User: This site on 4-oxalocrotonate tautomerase from an unclassified Limnohabitans mixes arginines, polar loops and nonpolar side chains. How can a minibinder suit all three?

Target: MTLKLSAHAQLKDAQALSLALTQLSAQVLHKRADVTSVVFERIAANDWWVGGDTHEHIRVQLDIRITQGTNTEAEKAAFITQAFALLPEHLAAGQTMHATSYISVQELPATDWGYGGLTQQQRRVATVGL

Starting binder: NPIDEADLADLIGWLRNLRAKGKATPEERRIMKRILRAIRRQARRSGDEALAAFAADPAFEALLRQR

Here is the predicted structure of the unmutated complex.
């Protein structure tokens, strides 16, 4: 996962948010927690624009990559809804997340991504003899 | 060798998605057979009753017998 944060967004506890997002992925998308990556990126005030609007609003953009064909449409929709509800709980007191914050679920063919130097397809072949 | 937990999650996710679709191509049925065999073997070796129950879902046998 990559979480982009607008310039003024402050997290109560970045480790707590990383854990919460990892647990959400495990509970809703059935992904293994110990290989779930969460990367935070702070975006400079002049690098984030929505409808010509300035960055005085608190915005986030969460992108998760998953292997194609391993989650249903209902599971992906549930992740988007629950991640959007969860993120404001981790903002510093007095901060409100703007509704134009995006959650995307990006599906990748098993041949086109992986970890540890192997594609997900190579891991399947090694595991079950495909 | 035991299946790595992350690789097991990938295989379970693939099966869950196929079950939810309710329809499988001949190629998907071949893949499903191999995955189910591997998961059932893992469940027996580890004594994982939840995994064994998941792999025993009659929906998978129904998919294997579709035309």
């Amino acid at each position: 996962m990559t979480l982009k944060l607008s310039a003024h967004a402050q997290l109560k506890d970045a480790q707590a948010l990383s854990l919460a997002l990892t647990q959400l992925s495990a509970q809703v998308l059935h992904k293994r927690a110990d290989v779930t990556s969460v990367v935070f990126e702070r975006i400079a005030a002049n690098d984030w624009w929505v409808g010509g609007d300035t960055h005085e609003h608190i915005r986030v953009q969460l992108d998760i990559r998953i292997t194609q064909g391993t989650n249903t449409e209902a599971e992906k929709a549930a992740f988007i809804t629950q991640a959007f509800a969860l993120l404001p709980e981790h903002l510093a007191a007095g901060q409100t997340m703007h509704a134009t914050s995006y959650i995307s679920v990006q599906e990748l063919p098993a041949t086109d991504w992986g970890y540890g130097g192997l594609t997900q397809q190579q891991r399947r072949v090694a595991t079950v003899g495909l | 060798n035991p299946i790595d937990e992350a690789d097991l999650a990938d295989l379970i996710g693939w099966l869950r998605n196929l079950r939810a679709k309710g329809k499988a191509t001949p190629e998907e049925r071949r893949i499903m057979k191999r995955i189910l065999r591997a998961i059932r073997r893992q469940a027996r070796r580890s004594g994982d009753e939840a995994l064994a129950a998941f792999a025993a879902d009659p929906a998978f046998e129904a998919l294997l017998r579709q035309r």

Reply: It has to balance charge, hydrogen bonding and shape. All structures and outcomes here come from comparing computed models, with nothing measured. Each round edits the parent sequence, the best binder so far.

User: Tell me whether p.Asp7Gln + p.Asn17Gln affects binding.

Reply: It seems to: predicted binding weakens greatly. In the parent's first helix, Asp7 forms a salt bridge with target Arg123, and Asn17 hydrogen-bonds to the backbone of target Gly69. The edits remove a charge and lengthen an amide, but the variant cannot be placed reliably, and either could be responsible.

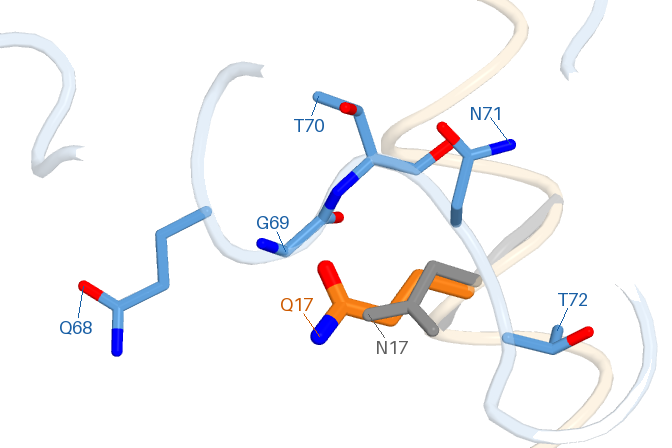
The p.Asn17Gln edit, overlaid on the parent's pose near target Gln68 to Thr72, with the old side chain gray, the new orange and the target blue. The close-ups each come from a single predicted structure, whose polar contacts are dashed; some don't hold up in repeat predictions, and the text doesn't count them.

User: For p.Ala9Gln, which way does binding move?

Reply: Sharply downward, in the prediction. Binder Ala9, in helix 1, only grazes target His30 and Arg32. Glutamine may crowd that spot, though the model settles on no dependable arrangement.

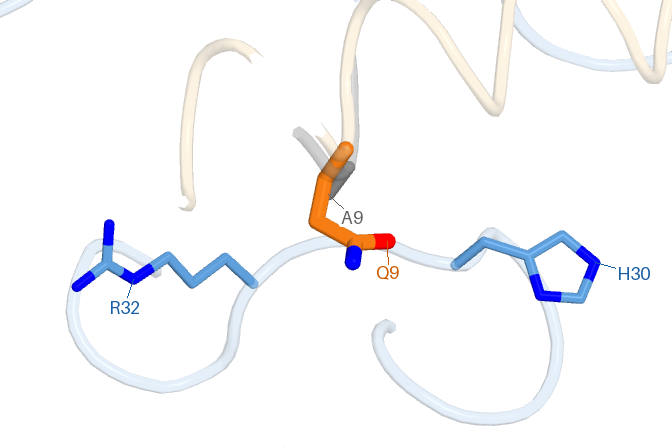
The p.Ala9Gln edit beside target His30 and Arg32.

User: Is binding worse or better with p.Trp14Tyr + p.Arg34His?

Reply: Better, as modelled, and this becomes the parent sequence. In binder helix 2, His34 gives up arginine's hydrogen bond to the target Gly129 backbone and rests against target Val128 as well as Leu130. In helix 1, either ring at position 14 merely brushes the target. Histidine's packing may help, but neither edit is isolated.

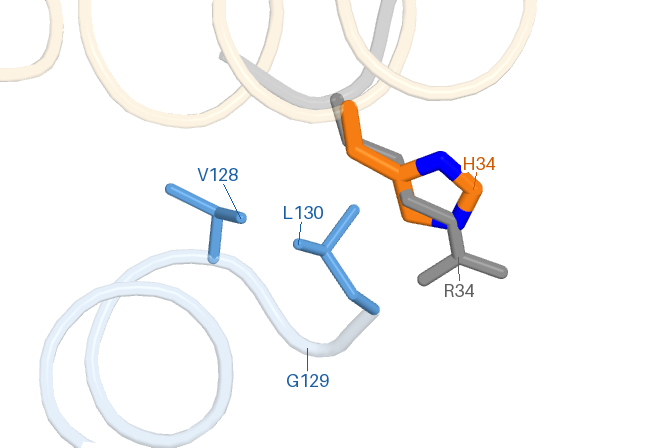
The p.Arg34His edit beside target Val128, Gly129 and Leu130.

User: Is binding better after p.Glu5Trp + p.Arg16Gly, or not?

Reply: No, it is predicted to be far worse, with no reliable placement. The edits remove the helix 1 charges that pair binder Glu5 with target Arg32 and binder Arg16 with target Glu75. Glycine may also destabilize the helix.

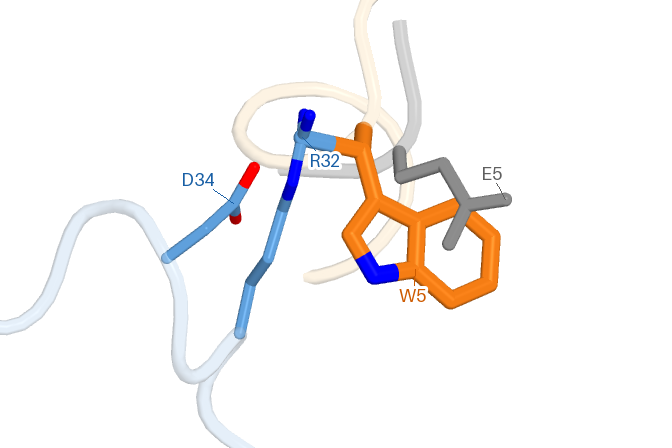
The p.Glu5Trp edit beside target Arg32 and Asp34.

User: What is the expected affinity change for p.Ala9Gln on the current parent?

Reply: A predicted decrease. Binder Gln9 only skims target His30. Despite gains elsewhere, binder Ala6 leaves target Val35 and binder Arg16 loses its hydrogen bond to that histidine. Both rounds with this edit suggest that extra bulk displaces the helix.

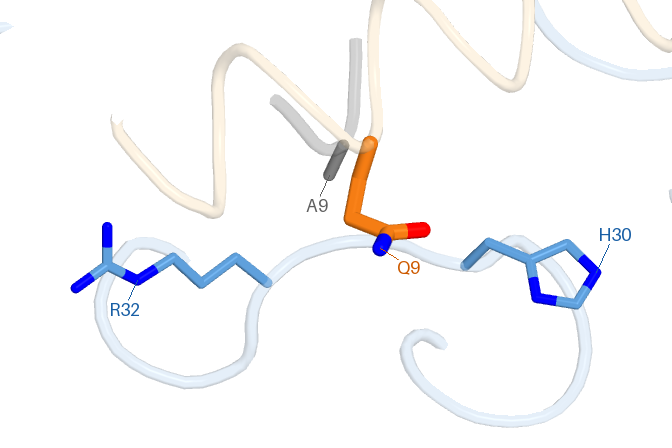
The p.Ala9Gln edit near target His30 and Arg32.

User: In the model, does p.Ile35Tyr tighten or loosen the complex?

Reply: Neither; the modelled complex is about as tight, so the parent stays. Binder Ile35, in helix 2, hardly reaches target Val128, whereas tyrosine lies against it and target Arg124. Binder Ile31 loses target Leu130, however, perhaps cancelling the gain.

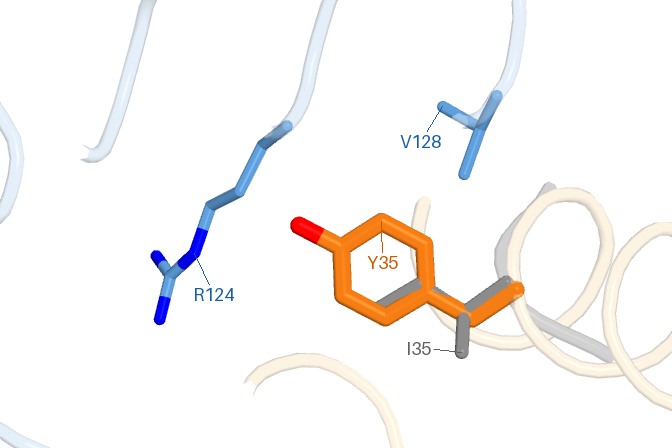
The p.Ile35Tyr edit beside target Arg124 and Val128.

User: Tell me whether p.Tyr14Ser affects binding.

Reply: It seems to: computed binding weakens. Both side chains lightly touch target Gly69, Thr70 and Arg124, but with serine, binder Asp10, Arg16 and Asn17 lose contacts. The ring may brace these neighbours.

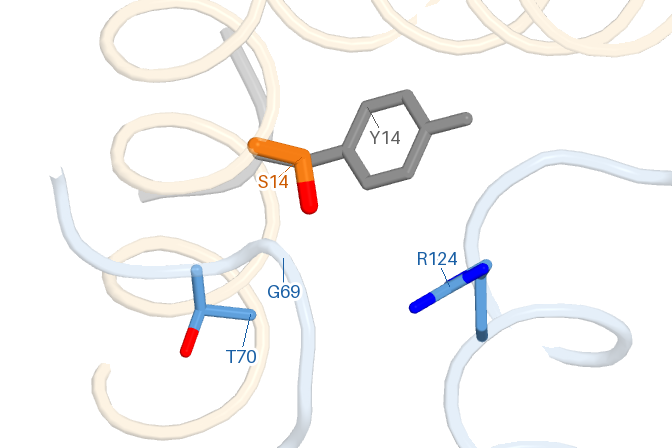
The p.Tyr14Ser edit beside target Gly69, Thr70 and Arg124.

User: For p.Asn17His + p.Arg30Lys, what is the direction of any change?

Reply: Downward: predicted binding deteriorates. Binder residue 17 moves its hydrogen bond from the backbone of target Gly69 to that of Asn71 and stops packing against target Thr70. Binder residue 30, in helix 2, stays at the fringe of target Leu130. The altered loop fit is a plausible cause, though the edits are not separated.

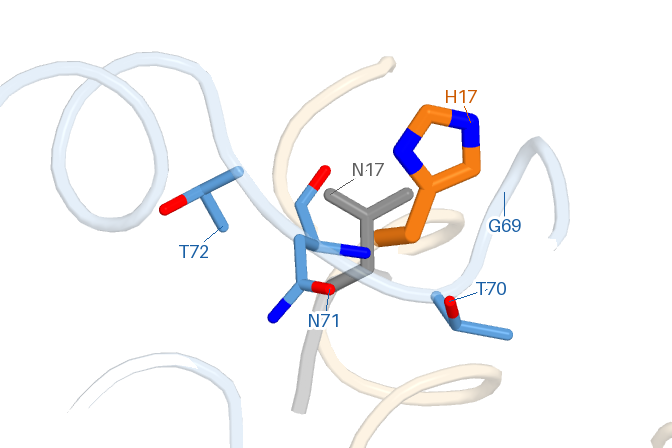
The p.Asn17His edit beside target Gly69 to Thr72.

User: Is binding worse or better with p.Glu5Pro + p.Arg44Glu?

Reply: Better, by prediction, and both edits carry forward. Binder Pro5 still leans on target Arg32, without glutamate's salt bridge, while position 44 in helix 2 has no lasting target contact either way. The contacts don't explain the gain. Proline may suit the start of helix 1, or glutamate the site's positive charge.

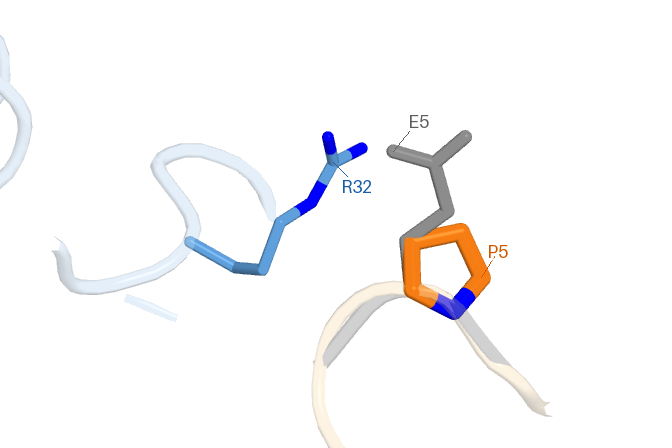
The p.Glu5Pro edit beside target Arg32.

User: Is binding better after p.Asp7Asn + p.Leu11Trp, or not?

Reply: No, modelled binding is much worse, and the binder's position becomes uncertain. In the parent's helix 1, Asp7 pairs with target Arg123 and Leu11 sits against target Val128. Lost charge, an oversized ring or both could be responsible.

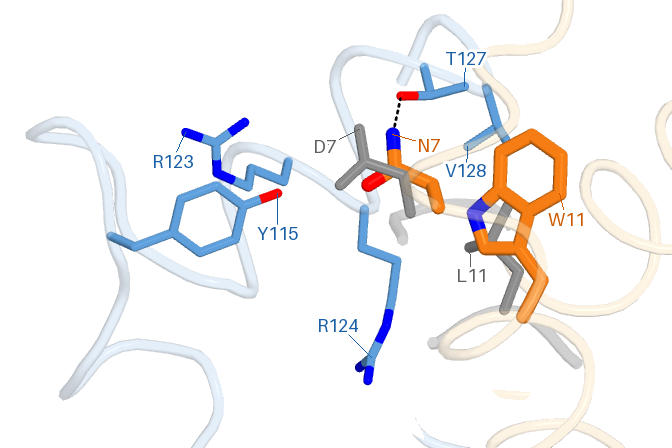
The p.Asp7Asn + p.Leu11Trp edits beside target Tyr115, Arg123, Arg124, Thr127 and Val128.

User: What affinity change is expected for p.Ala6Leu + p.His34Met?

Reply: A large predicted decrease, with no trustworthy bound structure. Binder Ala6 nestles against target Arg32 and Val35, where leucine may not fit. Methionine also replaces the ring lying on target Val128 and Leu130, so the cause is unresolved.

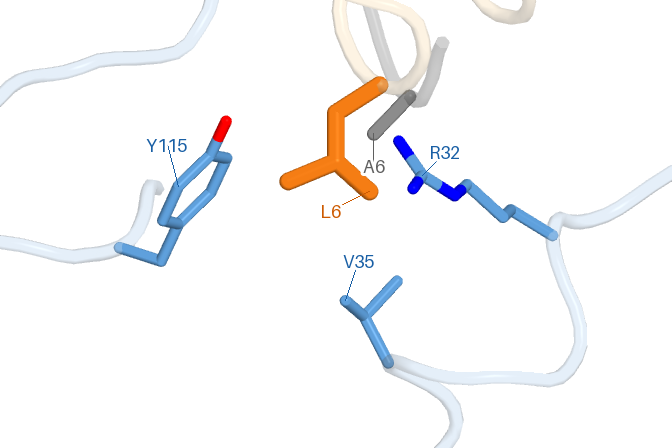
The p.Ala6Leu edit beside target Arg32, Val35 and Tyr115.

User: Does p.Asp4Leu + p.Gly13Gln tighten or loosen the modelled complex?

Reply: It greatly loosens the modelled complex, leaving no convincing placement. In the parent, loop residue Asp4 brushes target Tyr115, and Gly13 in helix 1 brushes target Gly69 and Thr70. Glutamine might obstruct that approach, but leucine could contribute too.

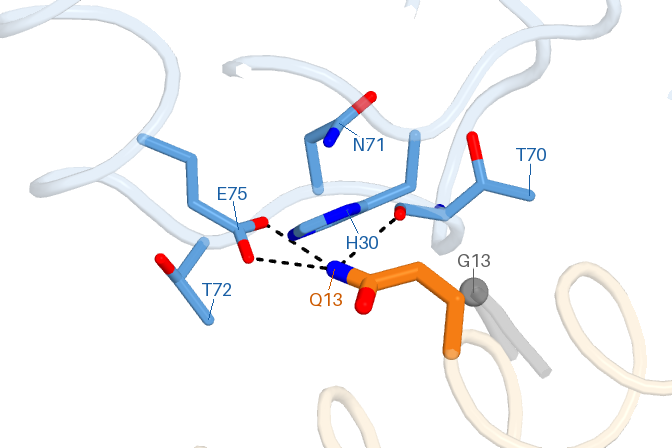
The p.Gly13Gln edit beside target His30, Thr70, Asn71, Thr72 and Glu75.

User: Tell me whether p.Asn17Tyr affects binding.

Reply: It seems to: predicted binding weakens sharply. Tyrosine lies along target Gly69 to Asn71 but lacks asparagine's hydrogen bond to the backbone, and binder Ile3, Pro5 and Ala6 lose packing. This loop appears to prefer a short amide, consistent with the glutamine and histidine rounds.

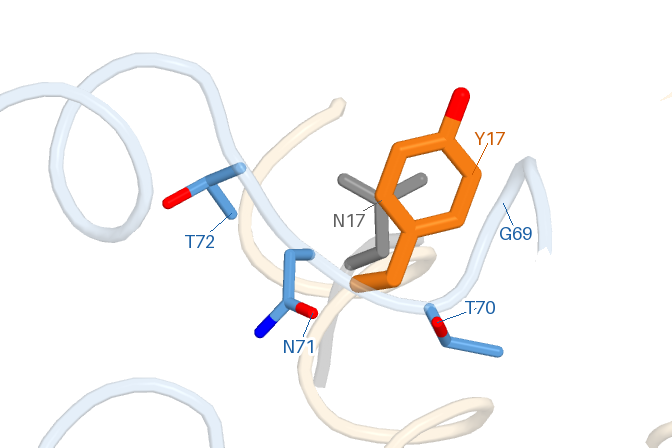
The p.Asn17Tyr edit beside target Gly69 to Thr72.

User: For p.Ile31Met, which way does binding move?

Reply: Upward: computed binding improves, making this the parent sequence. Binder residue 31, in helix 2, switches from target Leu130 to Arg124, where flexible methionine may fit along the arginine's hydrocarbon stem. Binder Asp7 and Leu11 gain contact with target Thr127, although the former loses its salt bridge to target Arg123.

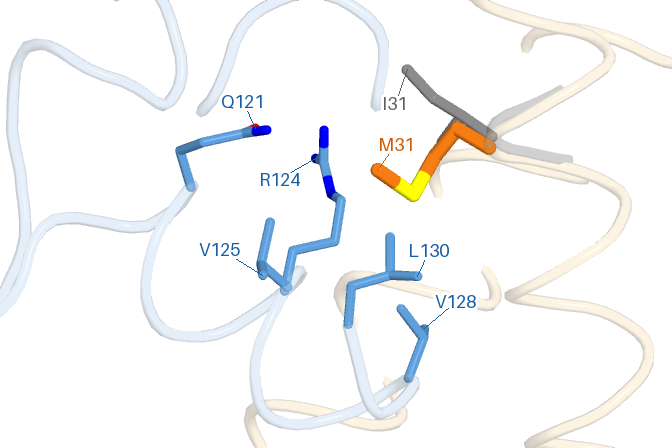
The p.Ile31Met edit beside target Gln121, Arg124, Val125, Val128 and Leu130.

User: Is binding worse or better with p.Asp10Glu + p.His34Arg?

Reply: Worse, as predicted. In binder helix 1, residue 10 trades its salt bridge with target Arg124 for one with target Lys31, plus hydrogen bonds to target Thr67 and Gln120. Binder Arg34 regains the target Gly129 backbone but loses Leu130. Either exchange could be costly.

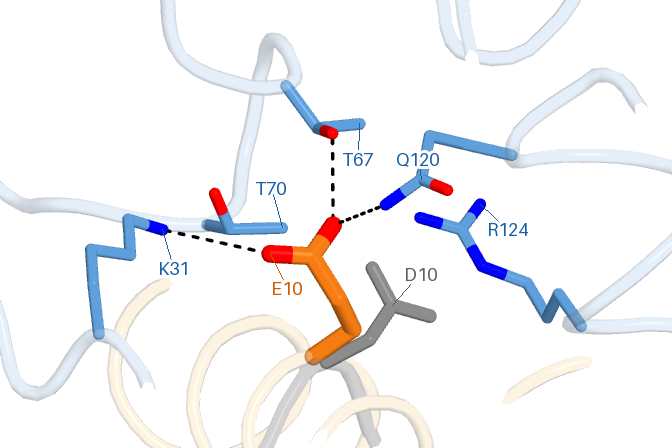
The p.Asp10Glu edit beside target Lys31, Thr67, Thr70, Gln120 and Arg124.

User: Is binding better after p.Arg16Tyr, or not?

Reply: No, it is worse in the model. Tyrosine keeps arginine's packing against target His30 but not its hydrogen bond, and binder Pro5 and Ala6 leave target Arg32. New contacts with target Tyr115 apparently fail to compensate.

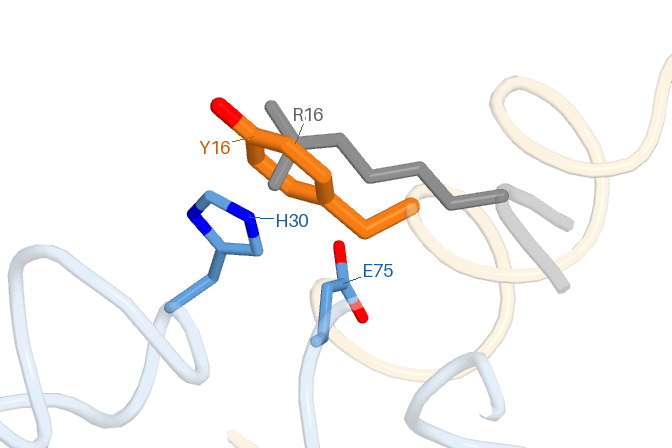
The p.Arg16Tyr edit beside target His30 and Glu75.

User: What is the expected affinity change for p.Asp10Leu?

Reply: A large computed decrease. Leucine meets target Thr67 and Thr70 but cannot form aspartate's salt bridge with target Arg124. Since glutamate also loses that pairing, both charge and reach probably matter.

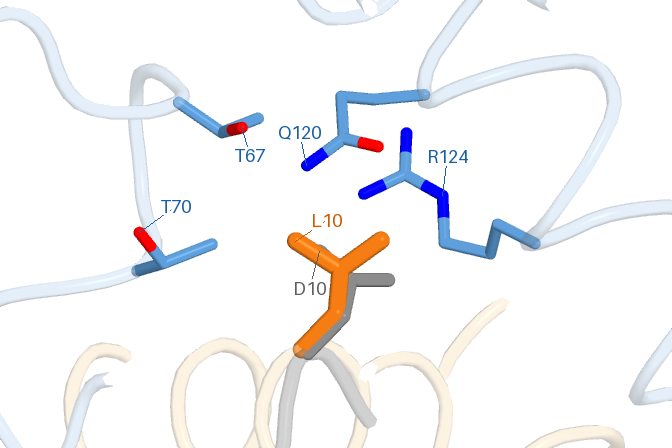
The p.Asp10Leu edit beside target Thr67, Thr70, Gln120 and Arg124.

User: Which design is best overall, and what does this target want?

Reply: The best carries p.Glu5Pro + p.Trp14Tyr + p.Ile31Met + p.Arg34His + p.Arg44Glu. It is predicted to bind far better than the start, with a confidently modelled interface.

Final binder: NPIDPADLADLIGYLRNLRAKGKATPEERRMMKHILRAIRRQAERSGDEALAAFAADPAFEALLRQR

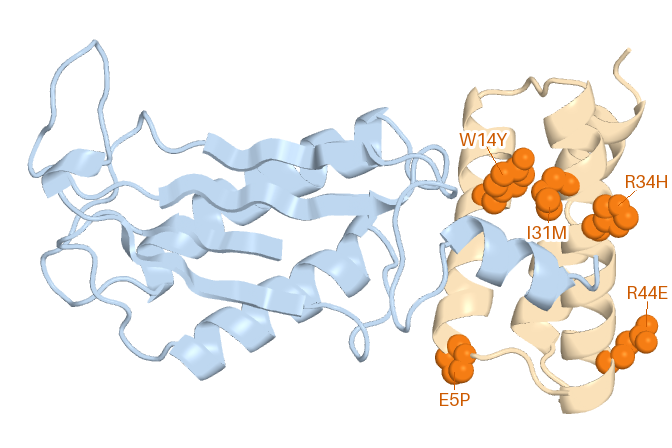
The final complex, with the target pale blue, the binder pale orange and side chains that differ from the start as orange spheres.

On binder helix 1, the predictions favor precise polar contacts: Asp10 for target Arg124, Arg16 for target His30, and Asn17 for the target Gly69 backbone. They also favor an aromatic ring at binder position 14 and small residues at 9 and, less certainly, 6 and 13.

For packing, they favor flexible binder Met31 against target Arg124, in a design where binder Leu11, His34 and Ala38 cover target Val128. The salt bridges from binder positions 5 and 7 appear dispensable.

They argue against adding bulk where helix 1 approaches the target's loops, and against trading the polar contacts at binder positions 10, 16 and 17 for packing alone.